A valine on an exposed β-strand marks the binding site on human BTB/POZ domain-containing protein 19 (BTBD19), offering its backbone to the first strand of an 81-residue minibinder. All structures here are computed, and the effect of each mutation is inferred from the modelled interface rather than measured.

Target sequence: MEPLGLVVHGKAEPFSAALRSLVNNPRYSDVCFVVGQERQEVFAHRCLLACRCNFFQRLLGTEPGPGVPSPVVLSTVPTEAFLAVLEFLYTNSVKLYRHSVLEVLTAAVEYGLEELRELCLQFVVKVLDVDLVCEALQVAVTFGLGQLQERCVAFIEAHSQEALRTRGFLELSAAALLPLLRSDKLCVDEAELVRAARSWARVGAAVLERPVAEVAAPVVKELRLALLAPAELSALEEQNRQEPLIPVEQIVEAWKCHALRRGDEARGAPCRRRRGTLPREHHRFLDLSFK

Starting binder: SKIVFIRIWAWRHSPEKIIRYAWEEAREYAEEGYEVWIFIYGGTEEELRRIFEALKELLEKAGLKVRIEIKDGTIDIEARE

This is the structural model for those sequences.
């Protein structure tokens, strides 16, 4: 029988407060980070970073020499987000804010901080709104955060017209836009969706210094042109002549669907009406077994 | 030793702009004695391969030791010191 021992605990808050007082404190510090575009100095303690974070353990493995802490430049992470990471590492807790949580989440993924990542994910879901959701979707797609991606897509499906008009939508990568365009639940008329895709491609063309058609090429197949009225297809052809967006072959296939009245030949995603959109007269041939 | 982390969102810039920016930053920091880590996220696989090949050639010609990691749905590439 082992000797009896009793684990006793001090008060958690004074212990946490003492460690919090070391965040960005030059006292006993042995590493200095230069953070963000302002190049703000942030002092830290190797032992806390290395024991709490494998990324920092790998980075800071050797003891520094005596004297001045060695600089570590983190030029792209905002200071507020980095201080939040340090607070979590030092105290196992942190206050999260809507304006910075996506940057804290990004840092948590980059530094391999799984618990902080999960806490940030829970907070992002709580604070999602129309103005945040596309940026959150981009982060989710960039880092393969499947649960966040699903929640963002569902939110956009419920707020489709508003979300498509945001700056965040215009700034999506092609990879982040694809899940939206593939969704049968996107509650937007297809003519409006084509206009949104053109706006997105124009912004991408300016940023990437590439033609609109090249920017759009990865995503245009997901546009369901057979759902456009003939007048809308004709208008699209005119717009395409002036500013190419969609390959002519795709427009031709949509015309074939209308001319042949053969919805079964255009079966699949490109022909299905998006849920929540009103049926239109020209859609009736797409869903028929025709005699 | 001194270290710098440079994060690049590949879908926000042309490959040519990324190569130029990453090269100029890596060179400047390496000349000041920094170990340079470059993380490139997003972009198509072909674009990222082009960026990596160009940066590797430039870094090798200059004799610079830079770590380049390209992640998130692309290839995992690591250039050596």
């Amino acid at each position: 029988m082992e000797p009896l021992g009793l684990v006793v605990h001090g008060k958690a808050e004074p212990f946490s407060a003492a460690l919090r007082s070391l965040v960005n404190n030059p006292r006993y510090s042995d590493v200095c980070f230069v953070v963000g575009q302002e190049r703000q100095e942030v002092f830290a303690h190797r032992c806390l970073l290395a024991c709490r974070c494998n990324f920092f353990q790998r980075l800071l493995g050797t003891e520094p020499g005596p004297g001045v802490p060695s600089p570590v430049v983190l030029s792209t992470v905002p200071t507020e987000a980095f201080l939040a990471v340090l607070e979590f590492l030092y105290t196992n807790s942190v206050k999260l804010y809507r304006h910075s949580v996506l940057e804290v989440l990004t840092a948590a993924v980059e530094y391999g901080l799984e618990e902080l990542r999960e806490l940030c994910l829970q907070f992002v879901v709580k604070v999602l709104d129309v103005d945040l959701v596309c940026e959150a979707l981009q982060v989710a797609v960039t880092f393969g955060l499947g649960q966040l991606q699903e929640r963002c897509v569902a939110f956009i499906e419920a707020h489709s017209q508003e979300a498509l008009r945001t700056r965040g939508f215009l700034e999506l990568s092609a990879a982040a836009l694809l899940p939206l365009l593939r969704s049968d639940k996107l509650c937007v008329d297809e003519a409006e969706l084509v206009r949104a895709a053109r706006s997105w491609a124009r912004v991408g063309a300016a940023v990437l210094e590439r033609p609109v058609a090249e920017v759009a090429a990865p995503v245009v197949k997901e546009l369901r042109l057979a759902l456009l009225a003939p007048a809308e297809l004709s208008a699209l052809e005119e717009q395409n002549r002036q500013e190419p967006l969609i390959p002519v072959e795709q427009i031709v296939e949509a015309w074939k669907c209308h001319a042949l009245r053969r919805g079964d030949e255009a079966r699949g995603a490109p022909c299905r009406r998006r849920r929540g959109t009103l049926p239109r007269e020209h859609h009736r041939f797409l869903d028929l077994s025709f005699k | 030793s001194k270290i710098v982390f440079i994060r690049i969102w590949a879908w926000r810039h042309s490959p040519e702009k990324i190569i130029r920016y990453a090269w100029e930053e890596a060179r400047e920091y390496a000349e000041e004695g920094y170990e340079v880590w470059i993380f490139i996220y997003g972009g198509t696989e072909e674009e990222l391969r082009r960026i990596f090949e160009a940066l590797k050639e430039l870094l090798e010609k200059a004799g610079l030791k830079v770590r380049i990691e390209i992640k998130d749905g692309t290839i995992d590439i690591e250039a050596r010191e």

That valine, target Val73, forms backbone hydrogen bonds with binder Ile3 and Phe5, whose side chains rest on a nonpolar patch around target Leu59. Farther along, binder Arg7 forms salt bridges with target Glu103 and Glu110, and binder Trp9 and Tyr41 cover target Thr142 and Phe143. Each trial mutates the template, meaning the best binder so far.

In trial 1, the S1Q/I3Y/R12F variant is predicted to underperform the template. Binder Tyr3 adds contact with target Val72 but gives up a backbone hydrogen bond to Pro71, while the binder's first residue stays peripheral. Binder Phe12 settles against target Glu171, and the neighbouring Trp11 loses target Thr142. Either loss could matter, and all three mutations are dropped.

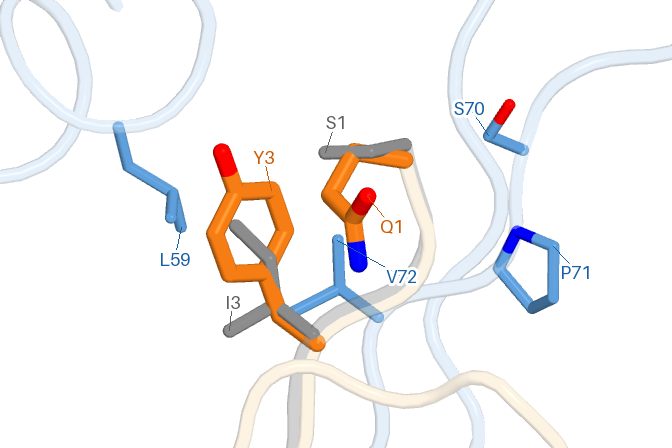
I3Y and S1Q near target Leu59, Ser70, Pro71 and Val72, with old side chains gray, new ones orange and target residues blue. The close-ups each come from a single predicted structure, whose polar contacts are dashed; the discussion ignores those that don't recur across predictions.

After S14T, K17M and D76W in trial 2, the binder is expected to hold the target more tightly than the template does. Binder Thr14 rests against target Leu208, which serine only grazes, and also meets Arg210. Binder Met17 replaces a salt bridge to target Glu209 with packing, and Trp76 brushes target Arg58. A closer fit against this stretch of the target may explain the gain. All three carry forward.

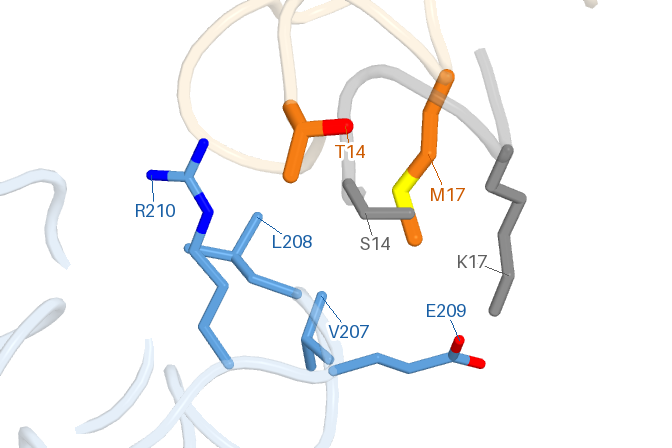
S14T and K17M beside target Val207, Leu208, Glu209 and Arg210.

In trial 3, the binder with W9Y, T14W and Y29A falls short of the template in predicted binding. Binder Trp9 covers target Thr106, Thr142 and Phe143, whereas the smaller tyrosine only skims the threonines, a plausible cost. Binder Trp14 adds contact with target Glu214, and Ala29 loses a faint one with target Arg39. The template stands.

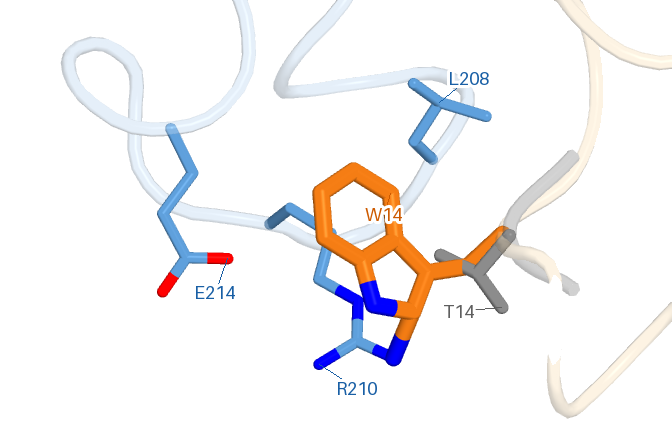
T14W with target Leu208, Arg210 and Glu214.

The prediction for trial 4, F5L with Y34Q, is essentially unchanged binding. Binder Leu5 keeps the backbone pairing with target Val73 and nestles among Phe55, Leu59 and Leu74, suggesting that an aliphatic side chain can also serve this patch. Binder Gln34 lacks the tyrosine's contact with target Val73. Neither mutation is kept.

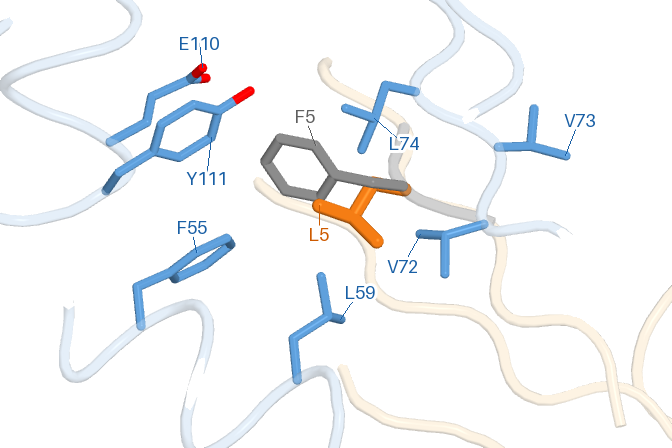
F5L among target Phe55, Leu59, Val73, Leu74 and Glu110.

Following H13W, T14S and M17R in trial 5, modelled binding is slightly enhanced. The new side chains make only glancing contacts, so binder positions 14 and 17 actually lose packing. Elsewhere, binder Glu16 gains a salt bridge to target Arg210, and binder Phe5 regains target Leu59. The small benefit may therefore be indirect. This variant becomes the template.

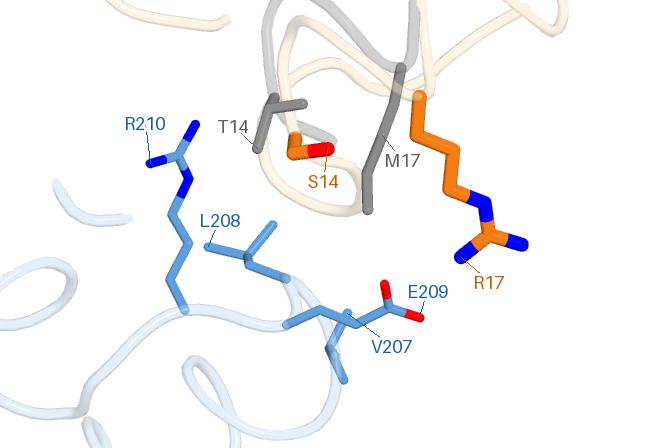
T14S and M17R near target Val207, Leu208, Glu209 and Arg210.

In trial 6, the K2Y, W13H and E47Y mutations reduce predicted affinity. Binder Tyr2 spreads over the target loop around Pro71 and hydrogen-bonds to target Arg46, while binder Tyr47 reaches target Leu208 and Glu214. However, binder Ile3 loses its backbone bond to target Val73, and binder Phe5 leaves target Phe55 and Leu59. The peripheral gains apparently cannot offset a disturbed central strand, and the set is discarded.

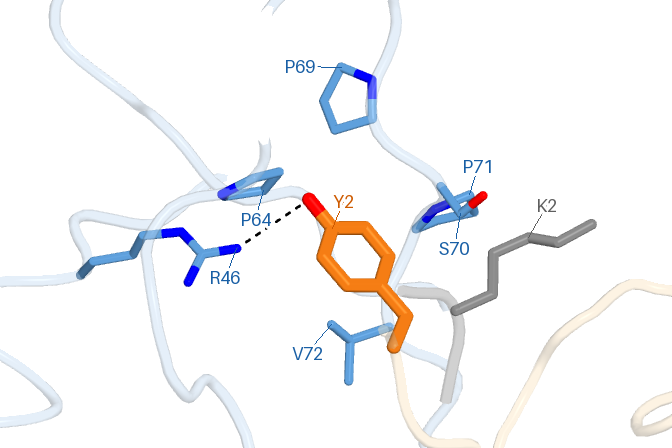
K2Y with target Arg46, Pro64 and Pro69 through Val72.

In trial 7, the W9F/W13H/E45L variant's computed binding parallels that of the template, which is retained. Binder Phe9 only skims the patch that tryptophan covers, His13 stays marginal and Leu45 makes no lasting contact. Reduced packing at position 9 thus need not be costly, which cautions against blaming trial 3 on W9Y alone.

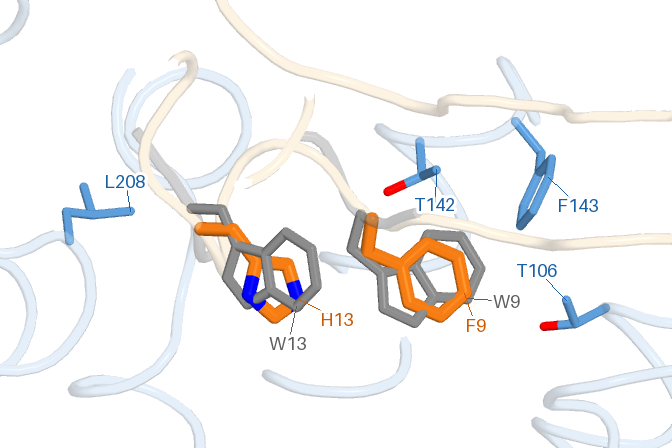
W9F and W13H near target Thr106, Thr142, Phe143 and Leu208.

After I3L, W13H and E47L in trial 8, the binder is predicted to grip the target more tightly than the template does. Binder Leu3 keeps isoleucine's contacts with target Leu59 and Val73 and adds Val72, while binder Phe5 shifts from target Phe55 and Leu59 to Glu110. Binder His13 only grazes the target, and Leu47 has no steady partner. The extra nonpolar contact might help, but it is not tested separately here. All three mutations enter the template.

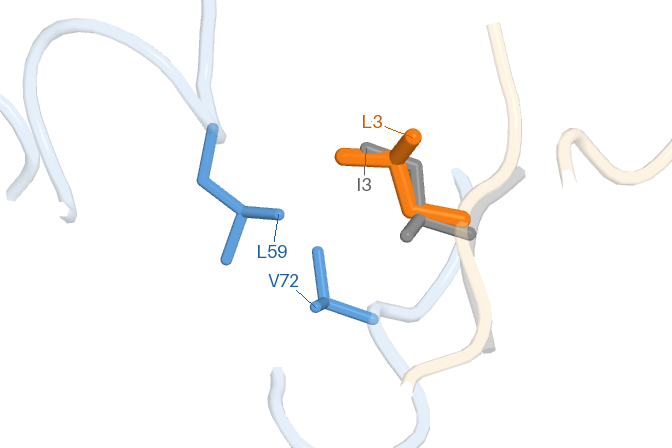
I3L beside target Leu59 and Val72.

The prediction for trial 9, combining L3I, A10L and L47E, is slightly poorer binding. Binder Ile3 gives up target Val72, binder Leu10 just reaches target Leu208, and position 47 stays off the interface. These small changes single out no cause, and none is adopted.

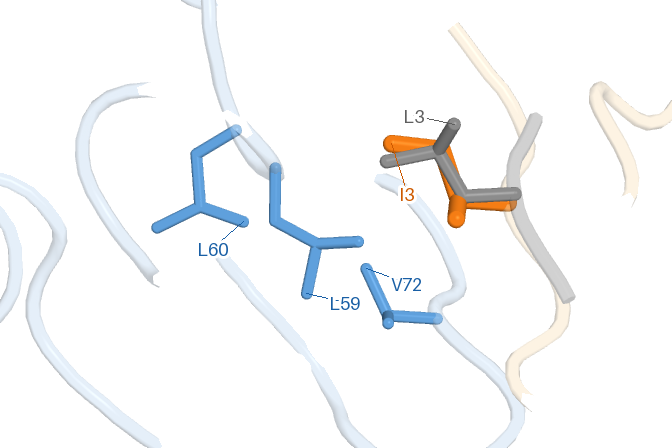
L3I with target Leu59, Leu60 and Val72.

Following L3F and I68V in trial 10, computed binding is essentially unaltered. Binder Phe3 lies against target Leu59 and Val72 as leucine does and preserves the strand pairing, so the patch seems to have room for a ring. Binder position 68 makes no stable contact in either form. The template is unchanged.

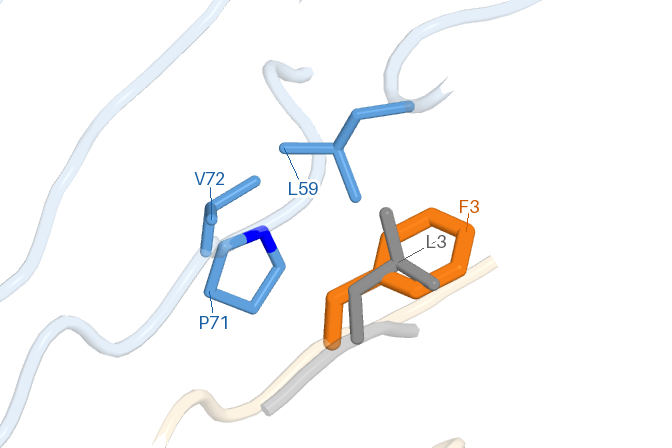
L3F near target Leu59, Pro71 and Val72.

In trial 11, the L3I mutation alone is neutral with respect to predicted affinity. Binder Ile3 loses target Val72 but keeps Leu59 and gains a backbone hydrogen bond to Pro71. Leucine's extra contact is therefore unlikely to explain trials 8 and 9 by itself. Leu3 stays in the template.

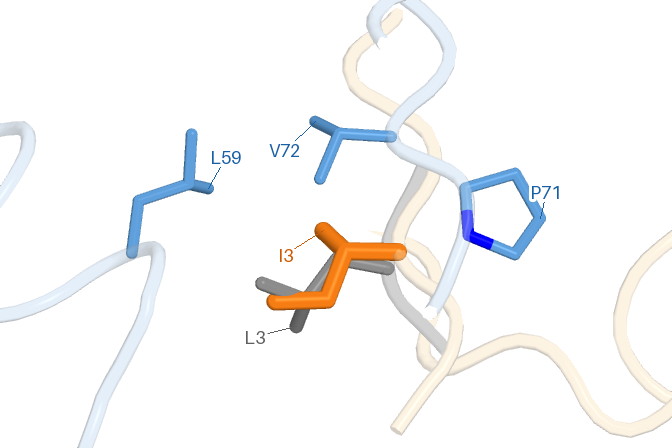
L3I beside target Leu59, Pro71 and Val72.

In trial 12, the W11Y/P15D variant's modelled binding is level with the template's. Binder Tyr11 retains target Gln138 and Ser173 but loses Thr142, while binder Asp15 turns proline's packing against target Arg210 into a salt bridge. The effects may cancel or may both be small. Neither mutation carries forward.

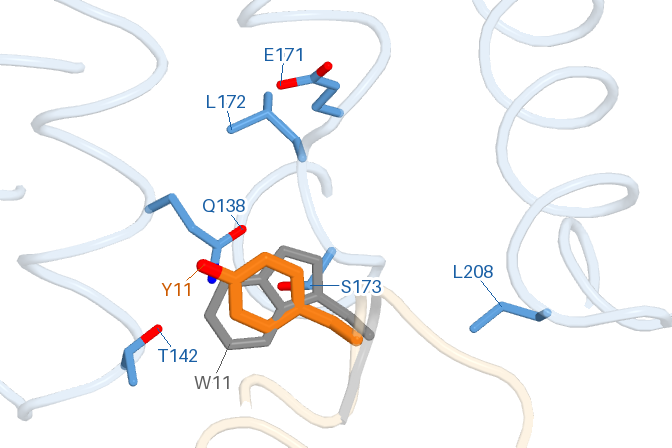
W11Y among target Gln138, Thr142, Glu171 and Ser173.

After L3I, R20A and T44S in trial 13, the binder is expected to hold on about as tightly as the template. Binder Ile3 again exchanges contact with target Val72 for a backbone bond to Pro71. Binder positions 20 and 44 have no steady partner before or after, consistent with the result. The template stands.

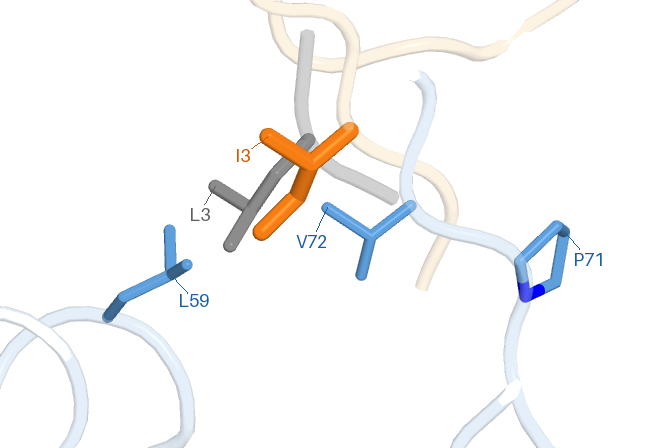
L3I with target Leu59, Pro71 and Val72.

In trial 14, the binder with F39R, L47E and W76Y is predicted to outbind the template. Where phenylalanine makes no stable contact, binder Arg39 lies against target Phe55 and hydrogen-bonds to the backbone of target Glu110. Arginine suits such a spot, with a long stem for the ring and a polar tip for the carbonyl. Binder Phe5 also regains target Phe55, and binder Trp37 meets target Arg58. Because binder positions 47 and 76 remain off the interface, F39R is the likeliest contributor, though it is not isolated. All three are kept.

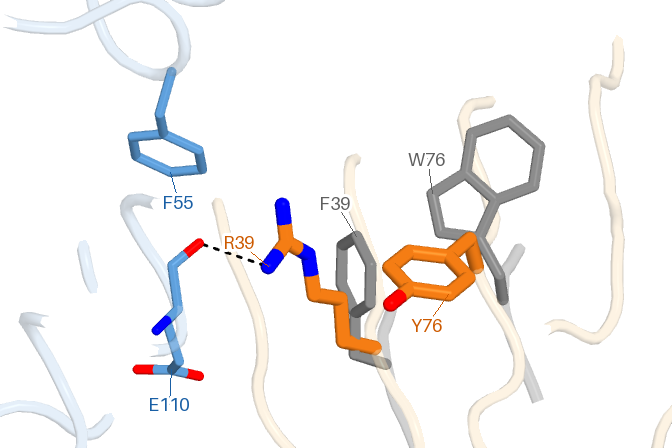
F39R and W76Y, shown with target Phe55 and Glu110.

The prediction for R7S, in trial 15, is that binding is unaffected. Binder Ser7 forfeits the salt bridges to target Glu103 and Glu110 but hydrogen-bonds to Glu110 and stays against Thr76. A small polar side chain seems sufficient, perhaps because salt bridges gain little over solvation by water. The template keeps Arg7.

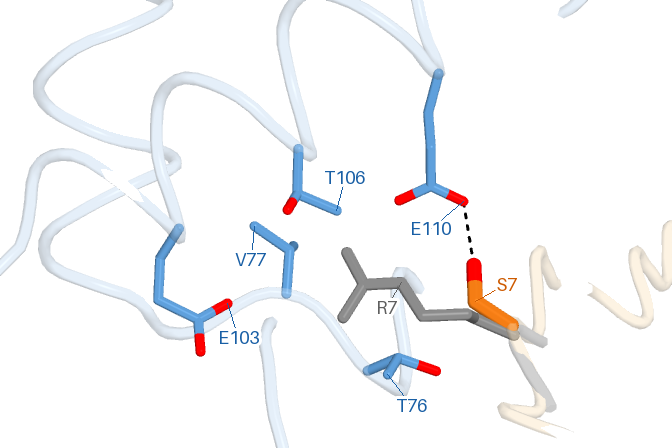
R7S among target Thr76, Val77, Glu103, Thr106 and Glu110.

Following R20A, E46D and E47Q in trial 16, expected binding is about the same. None of these positions engages the target steadily in either form. Binder Ser14 picks up target Leu208 and Glu209, and binder Phe5 loses target Phe55, with no evident net effect. The mutations are not retained.

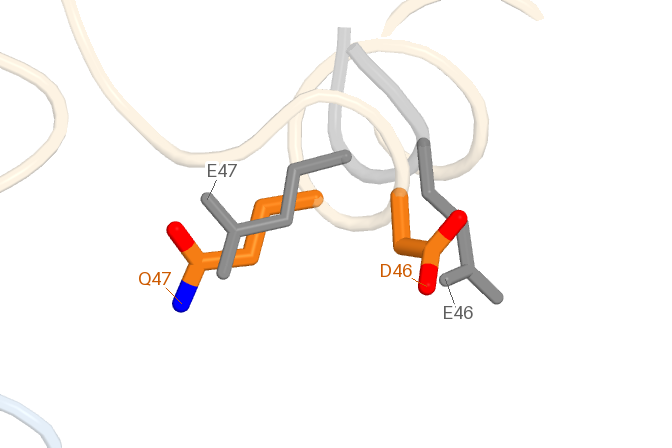
E47Q and E46D, with no target residue near enough to be drawn.

In trial 17, the K2T and L3I mutations are neutral for predicted affinity. Binder Thr2 contacts target Ser70 and Val72 in place of Pro71. Binder Ile3 loses the backbone bond to target Pro71 but keeps Leu59 and the pairing with Val73, which may be enough. The template stays as it is.

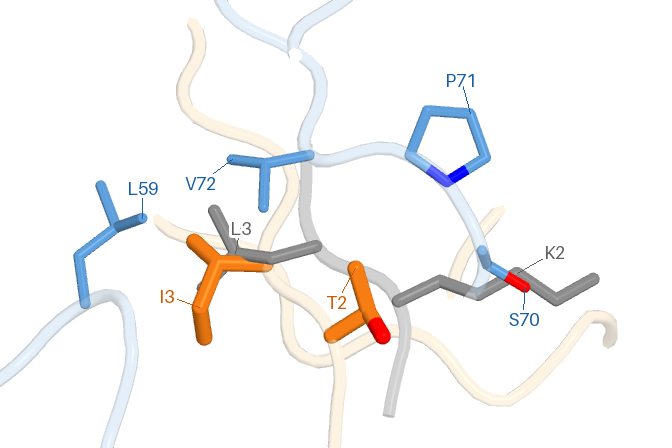
L3I and K2T near target Leu59, Ser70, Pro71 and Val72.

The best design overall comes from trial 14. It differs from the starting binder by I3L, K17R, F39R and D76Y, and is predicted to bind far better, with a confidently modelled interface.

Final binder: SKLVFIRIWAWRHSPERIIRYAWEEAREYAEEGYEVWIRIYGGTEEELRRIFEALKELLEKAGLKVRIEIKDGTIYIEARE

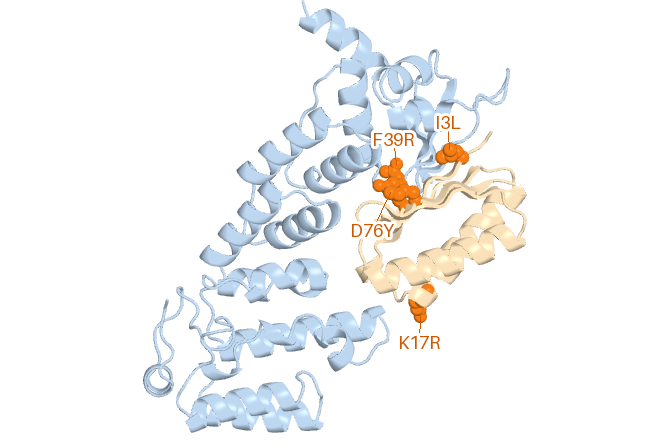
The final complex, with the target pale blue, the binder pale orange and side chains that differ from the start as orange spheres.

The predictions favor a binder whose first strand pairs with the target backbone around Val73 and places nonpolar side chains on target Phe55, Leu59 and Leu74. Leucine, isoleucine or phenylalanine serves at binder position 3, and phenylalanine or leucine at position 5. Position 7, facing the target's glutamates, accepts arginine or serine. Aromatic binder residues at 9, 11 and 41 cover the surface around target Thr142, and binder Trp37 adjoins target Phe55, although positions 37 and 41 are never varied. Arginine appears favored at binder position 39, where it links target Phe55 to the Glu110 backbone.

The predictions disfavor the combinations that put tyrosine at binder position 2, 3 or 9, though none of these mutations is tested alone. More generally, they argue against adding bulky contacts at the rim at the expense of the central strand's backbone pairing and packing.